An isoleucine on one of the target's helices was the most distinctive residue of this site, with side chains from two helices of a 70-residue minibinder gathered around it. The target was 7,8-dihydroneopterin aldolase from Apibacter. Every structure here was computed, and every verdict rested on a prediction about the interface, never on a measured affinity.

Target sequence: MEKIKLKNIRIYANHGCMAEEAKIGSFYLINLTVWMDLKMAGLSDNLTDTVNYGDLTNIIKAQMHKRSNLLENIAHRILFEINLQFPTINKAKISVEKINPPVNADLDTVKVTFKKKFN

Starting binder: QPSSLELVEIQRERKERQYREPPDAAANASGGDPRERERAAESAKLLLESIAIIEELLRELEEEEREAQQ

The binder's first helix ran past target Ile24 and the loop from Asn100 to Asn104. Its third helix reached Ile24 too, along with target strand residues Arg10, Tyr12 and Phe27. Each variant carried one or more swaps in the binder and was compared with the incumbent, the best design up to that point.

With R14T, K15L, R39E and L57W, the predicted complex seemed far more loosely bound. Binder Arg14 had hydrogen-bonded to the target loop's backbone, Lys15 to target Tyr12 and Gly25, and Leu57 had rested on target Glu20 and Ile24. Binder Arg39 had only grazed target Arg10. No reliable pose emerged, and no single swap could be blamed.

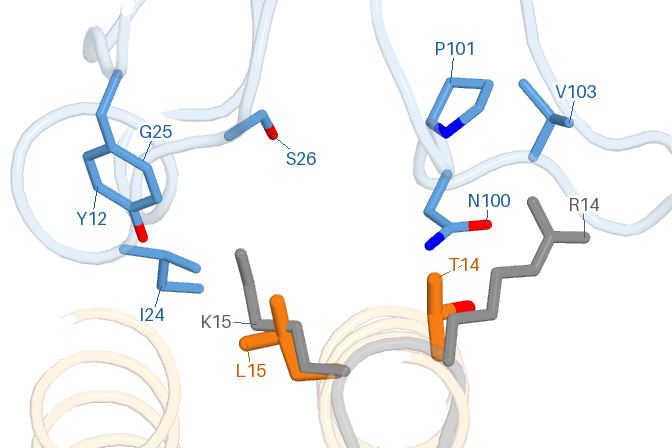
R14T and K15L overlaid on the earlier pose near target Tyr12, Gly25 and Asn100, with old side chains gray, new ones orange and target residues blue. These views use one predicted model apiece and draw its polar contacts as dashes; the text counts only contacts that most of the models share.

Predicted binding after L57K was far worse than the incumbent's, and the pose became uncertain. Lysine might have paired with target Glu20, but it also put a charge where leucine had covered target Ile24, a likely cost.

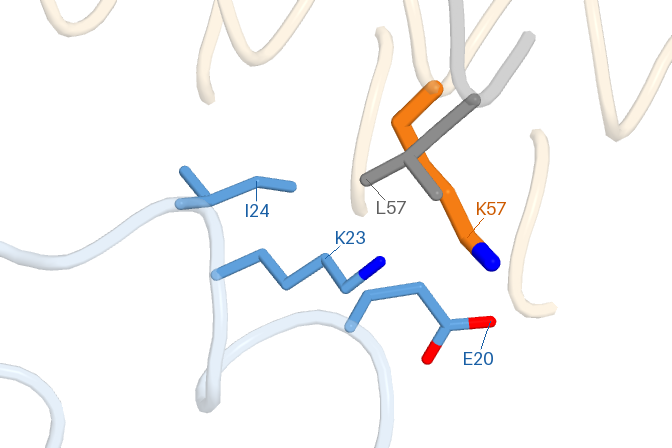
L57K beside target Glu20, Lys23 and Ile24.

I10L, R14Q, R17Q and I54V together gave a worse predicted binder, with no dependable pose. Binder Ile10 had leaned on target Asn104 and Ile54 on target Ile24, while Arg17 had no steady partner. Altered packing or the loss of binder Arg14's hydrogen bonds could have contributed.

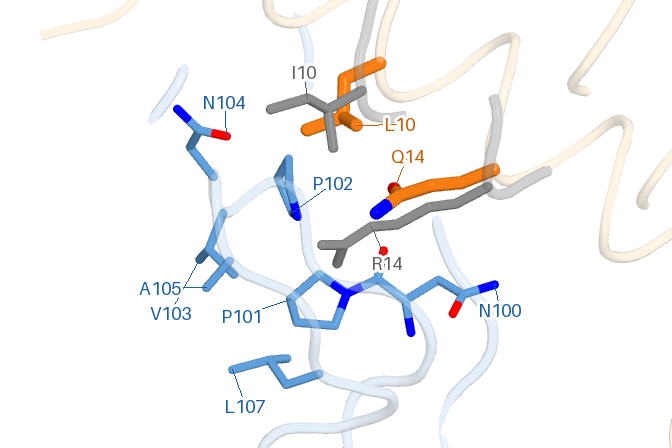
R14Q and I10L along the target loop from Asn100 to Asn104.

Introduced into the incumbent, R14K produced essentially no change in predicted binding. Lysine still lay against target Asn100 and bonded to the backbone of Pro101 and Val103. The bond to target Ala105 was lost and was apparently dispensable.

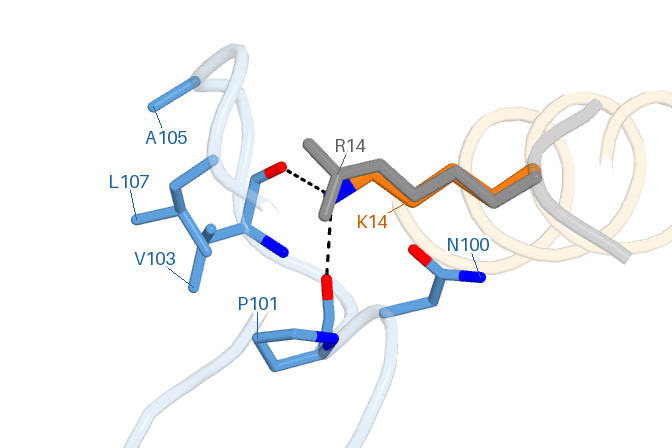
R14K with target Asn100, Pro101, Val103 and Ala105.

Next came I53V, which neither raised nor lowered the predicted affinity appreciably. The shorter side chain on the third helix kept its contact with target Lys23 but no longer reached Ile24, perhaps mattering little because other binder residues still covered it.

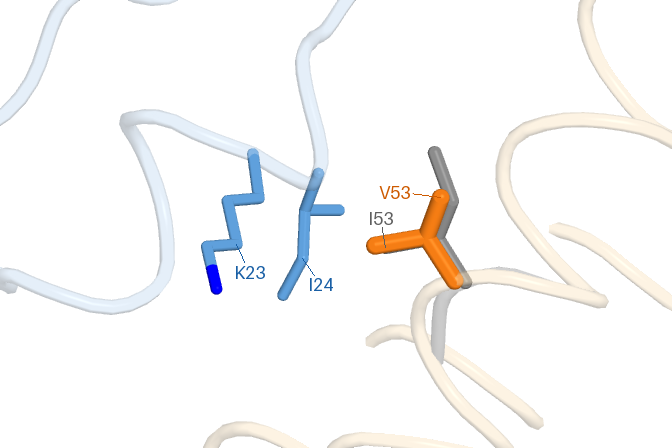
I53V next to target Lys23 and Ile24.

With L57V, the modelled complex seemed about as tightly bound. Valine touched target Glu20 and Ile24 as leucine had, while elsewhere binder Lys15 lost its bond to target Tyr12 and Leu7 gained contact with target Val103. Set beside L57K, this suggested that nonpolar character mattered more here than length. The starting design remained the incumbent.

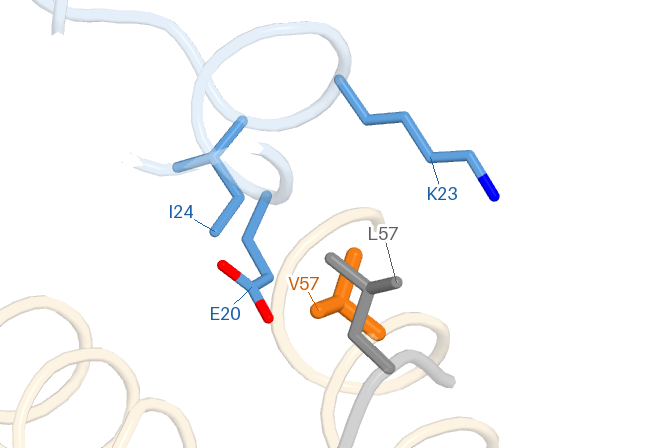
L57V against target Glu20, Lys23 and Ile24.

Predicted binding after Q11E was better than the incumbent's, and the swap was carried forward. Glutamate kept glutamine's packing on target Ile24 and Pro102, though it brought a like charge near target Glu21. Binder Gln1 and Ile10 gained contacts with target Met18 and Pro102 respectively, and Arg14 gained a backbone hydrogen bond with target Asn100, while binder Lys15 let go of target Tyr12 and Ile53 of target Ile24. The local contacts did not explain the gain, which may have come from this resettling.

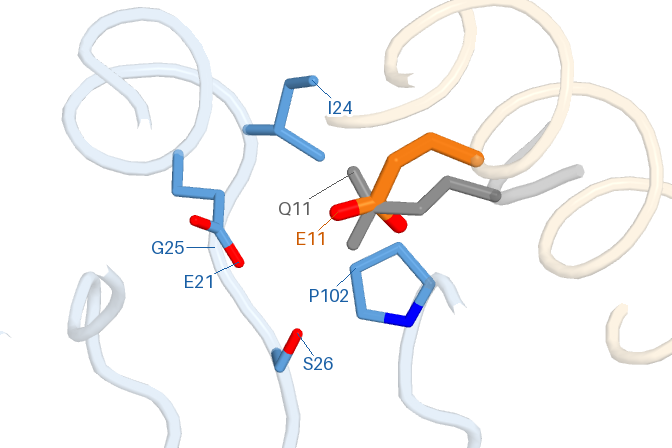
Q11E among target Glu21, Ile24 and Pro102.

V8M, E11S, K15Q and L47M made a far worse predicted binder that lacked a trustworthy pose. Binder Val8 had touched target Glu20, Lys15 had bonded to target Gly25, and Leu47 had met target Phe27. Serine at position 11 was probably too short to span target Ile24 and Pro102, but its effect was not isolated.

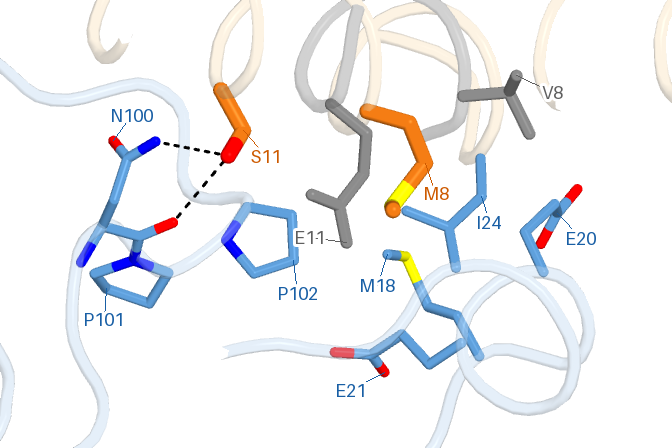
E11S and V8M near target Glu20, Ile24 and Pro102.

Introduced into the incumbent, S4D produced a large loss in predicted binding and left the pose unresolved. Binder Ser4, early in the first helix, had hydrogen-bonded to target Glu20. Aspartate would have faced that carboxylate with another, so repulsion was a plausible cause.

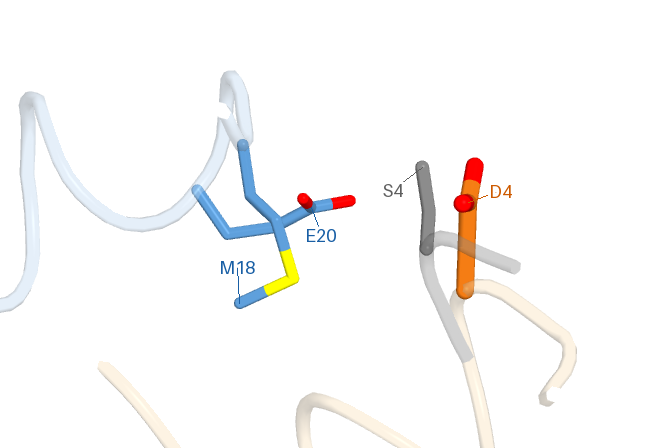
S4D near target Met18 and Glu20.

Consider L7F, R14H, R39K and L46F, which lowered the predicted affinity sharply. Binder Leu7 had nestled against target Met18 and Pro102, and Leu46 against target Tyr12 and Phe27, where rigid rings may have fitted poorly. Histidine also lacked arginine's reach toward the target loop, while lysine kept a positive charge at position 39. Without a credible pose, these effects could not be separated.

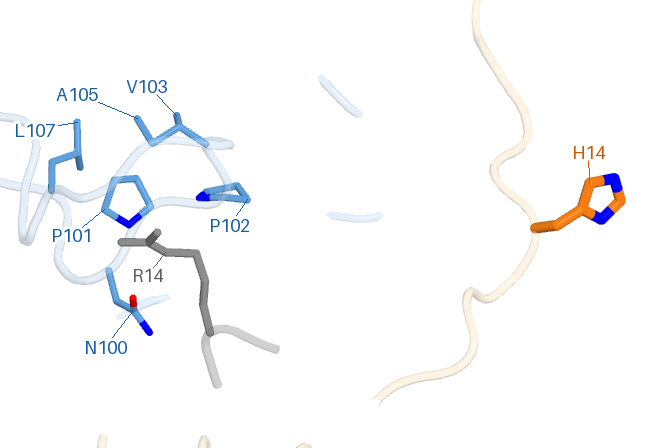
R14H overlaid on the earlier pose, beside target Asn100, Pro101 and Val103.

With S50A, the predicted complex seemed more tightly bound, and this variant became the incumbent. Serine on the third helix had hydrogen-bonded to target Tyr12 and the Ile24 backbone, whereas alanine only brushed them. Binder Leu7, Gln18 and Ile53 gained packing on target Glu21, Phe27 and Ile24 respectively, though binder Arg14 lost its bonds to target Asn100. A hydroxyl must shed water to bind, so serine's bonds may have earned less than a small, helix-favoring methyl group did.

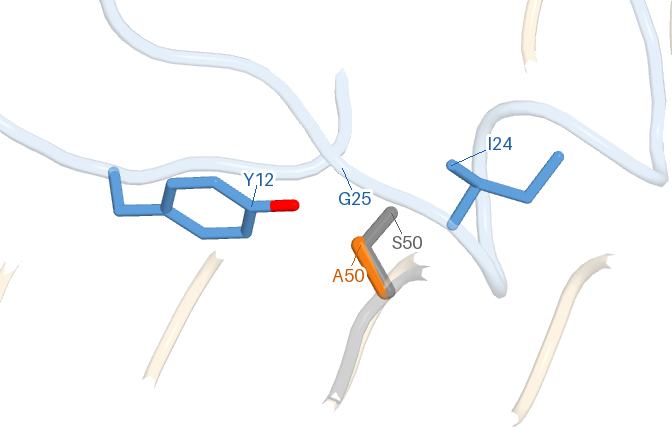
S50A beside target Tyr12, Ile24 and Gly25.

Predicted binding after Q1M, I10D, E11Y and S43K was far worse than the incumbent's, with no convincing pose. Binder Gln1 had barely met the target. Aspartate put a charge where binder Ile10 had lain along target Pro102 to Asn104, and tyrosine added bulk by target Ile24. Lysine replaced a serine bonded to target Arg10, inviting repulsion. Any of these might have hurt.

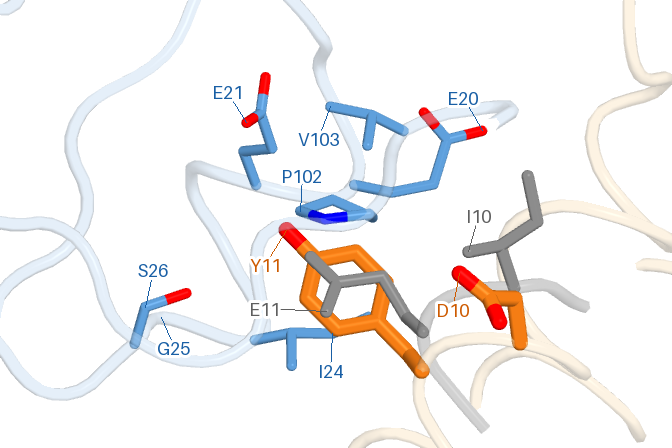
E11Y and I10D near target Glu21, Ile24, Pro102 and Val103.

S4D, V8Q, I10V and Q18F likewise yielded a far worse predicted binder and an uncertain pose. Phenylalanine could not keep binder Gln18's hydrogen bond to target Asn100, and positions 8 and 10 had packed on target Glu20 and the loop. But S4D had been very costly alone, so little could be learned about its companions.

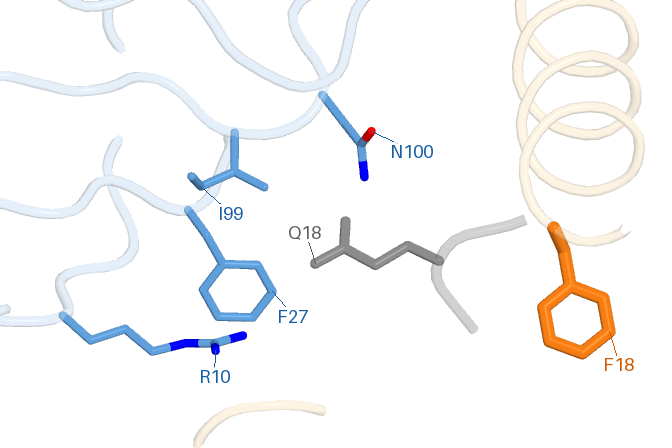
Q18F overlaid on the earlier pose, among target Arg10, Phe27, Ile99 and Asn100.

Introduced into the incumbent, S4A, E9R, R14I and S43D produced a gain in predicted binding, and all were carried forward. Binder Asp43 turned a hydrogen bond with target Arg10 into a salt bridge and also touched target Phe27. Binder Ile14 gave up arginine's bonds to the loop backbone and packed on target Asn100 and Pro102. Binder Ala4 lost the bond to target Glu20, and position 9 still had no steady partner. Charge pairing and nonpolar packing were plausible contributors, though neither was isolated. Evidently the loop could be held without a hydrogen-bond donor at position 14.

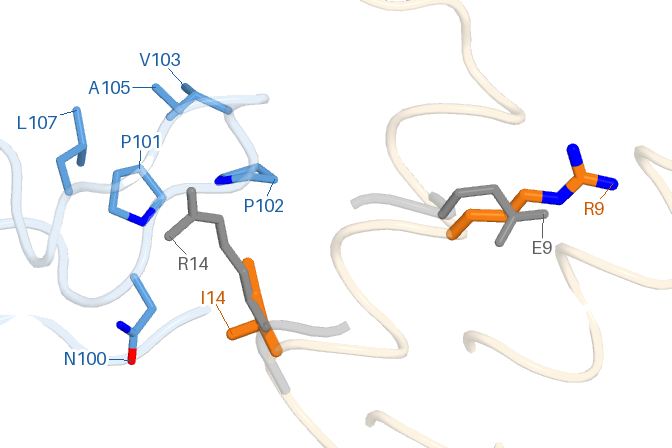
R14I and E9R, with target Asn100, Pro101 and Pro102.

Next came P34R, which greatly lowered the predicted affinity and left no reliable pose. Binder Pro34 had made no lasting contact with the target, so contacts offered no explanation. The proline may have helped shape the third helix.

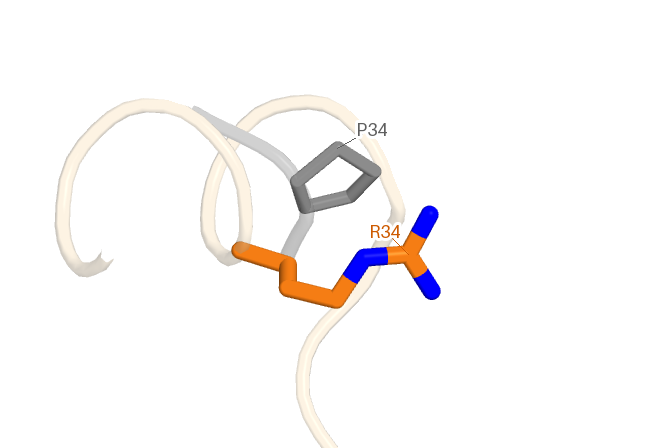
P34R overlaid on the earlier pose, with no target residue near enough to draw.

With P2L, the modelled complex seemed about as tightly bound, and the incumbent stayed. Proline in the binder's N-terminal loop had skimmed target Met18 and Pro102. Leucine also reached target Val103 and Asn104, but apparently too lightly to matter.

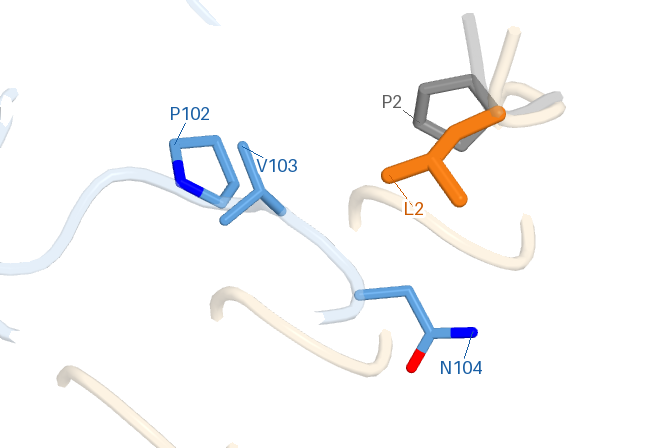
P2L near target Pro102, Val103 and Asn104.

Predicted binding after V8I, R39I, L46A and L47F was far worse than the incumbent's. Binder positions 8, 46 and 47 still touched target Glu20, Tyr12 and Phe27 respectively. Position 39 no longer set a like charge by target Arg10, while binder Ile53 slipped off target Ile24. Thinner cover of Tyr12 may have hurt, but such similar contacts did not explain so large a loss.

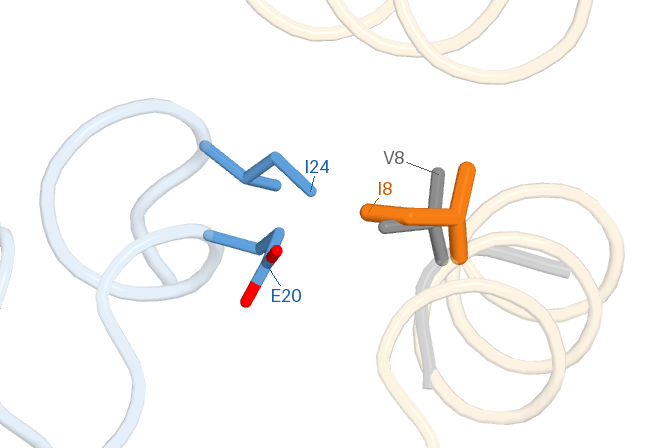
V8I beside target Glu20 and Ile24.

The best design overall therefore carried S4A, E9R, Q11E, R14I, S43D and S50A. Its interface was modelled with confidence, and its predicted binding was far better than the starting design's.

Final binder: QPSALELVRIEREIKERQYREPPDAAANASGGDPRERERAAEDAKLLLEAIAIIEELLRELEEEEREAQQ

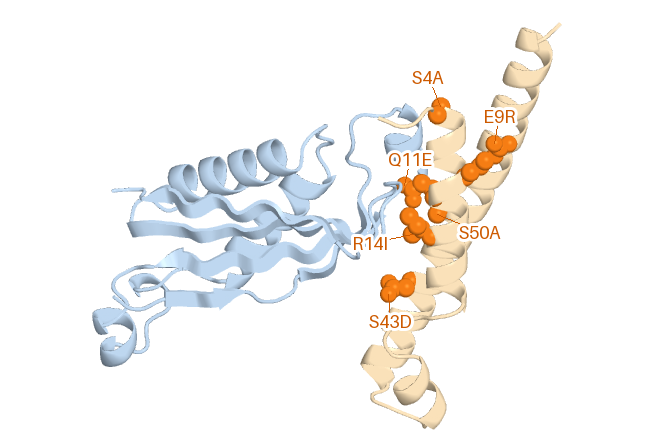
The whole final complex, with the target pale blue, the binder pale orange and the changed side chains as orange spheres.

For this target, the predictions favored nonpolar cover around Ile24, supplied by binder Ile53, Ile54 and Leu57, with valine tolerated at 53 or 57 and alanine preferred to serine at 50. Binder Leu46 and Leu47 covered target Tyr12 and Phe27. Target Pro102 was met by binder Leu7, Ile10, Ile14 and Glu11, the last preferred to glutamine. Polar contacts came from binder Lys15 to target Gly25, Gln18 to target Asn100, and Asp43 to target Arg10, although Asp43 and Ile14 were favored only as part of a group. The clearest things to avoid, according to the predictions, were aspartate at binder position 4 near target Glu20, lysine at 57 beside target Ile24, and arginine in place of binder Pro34.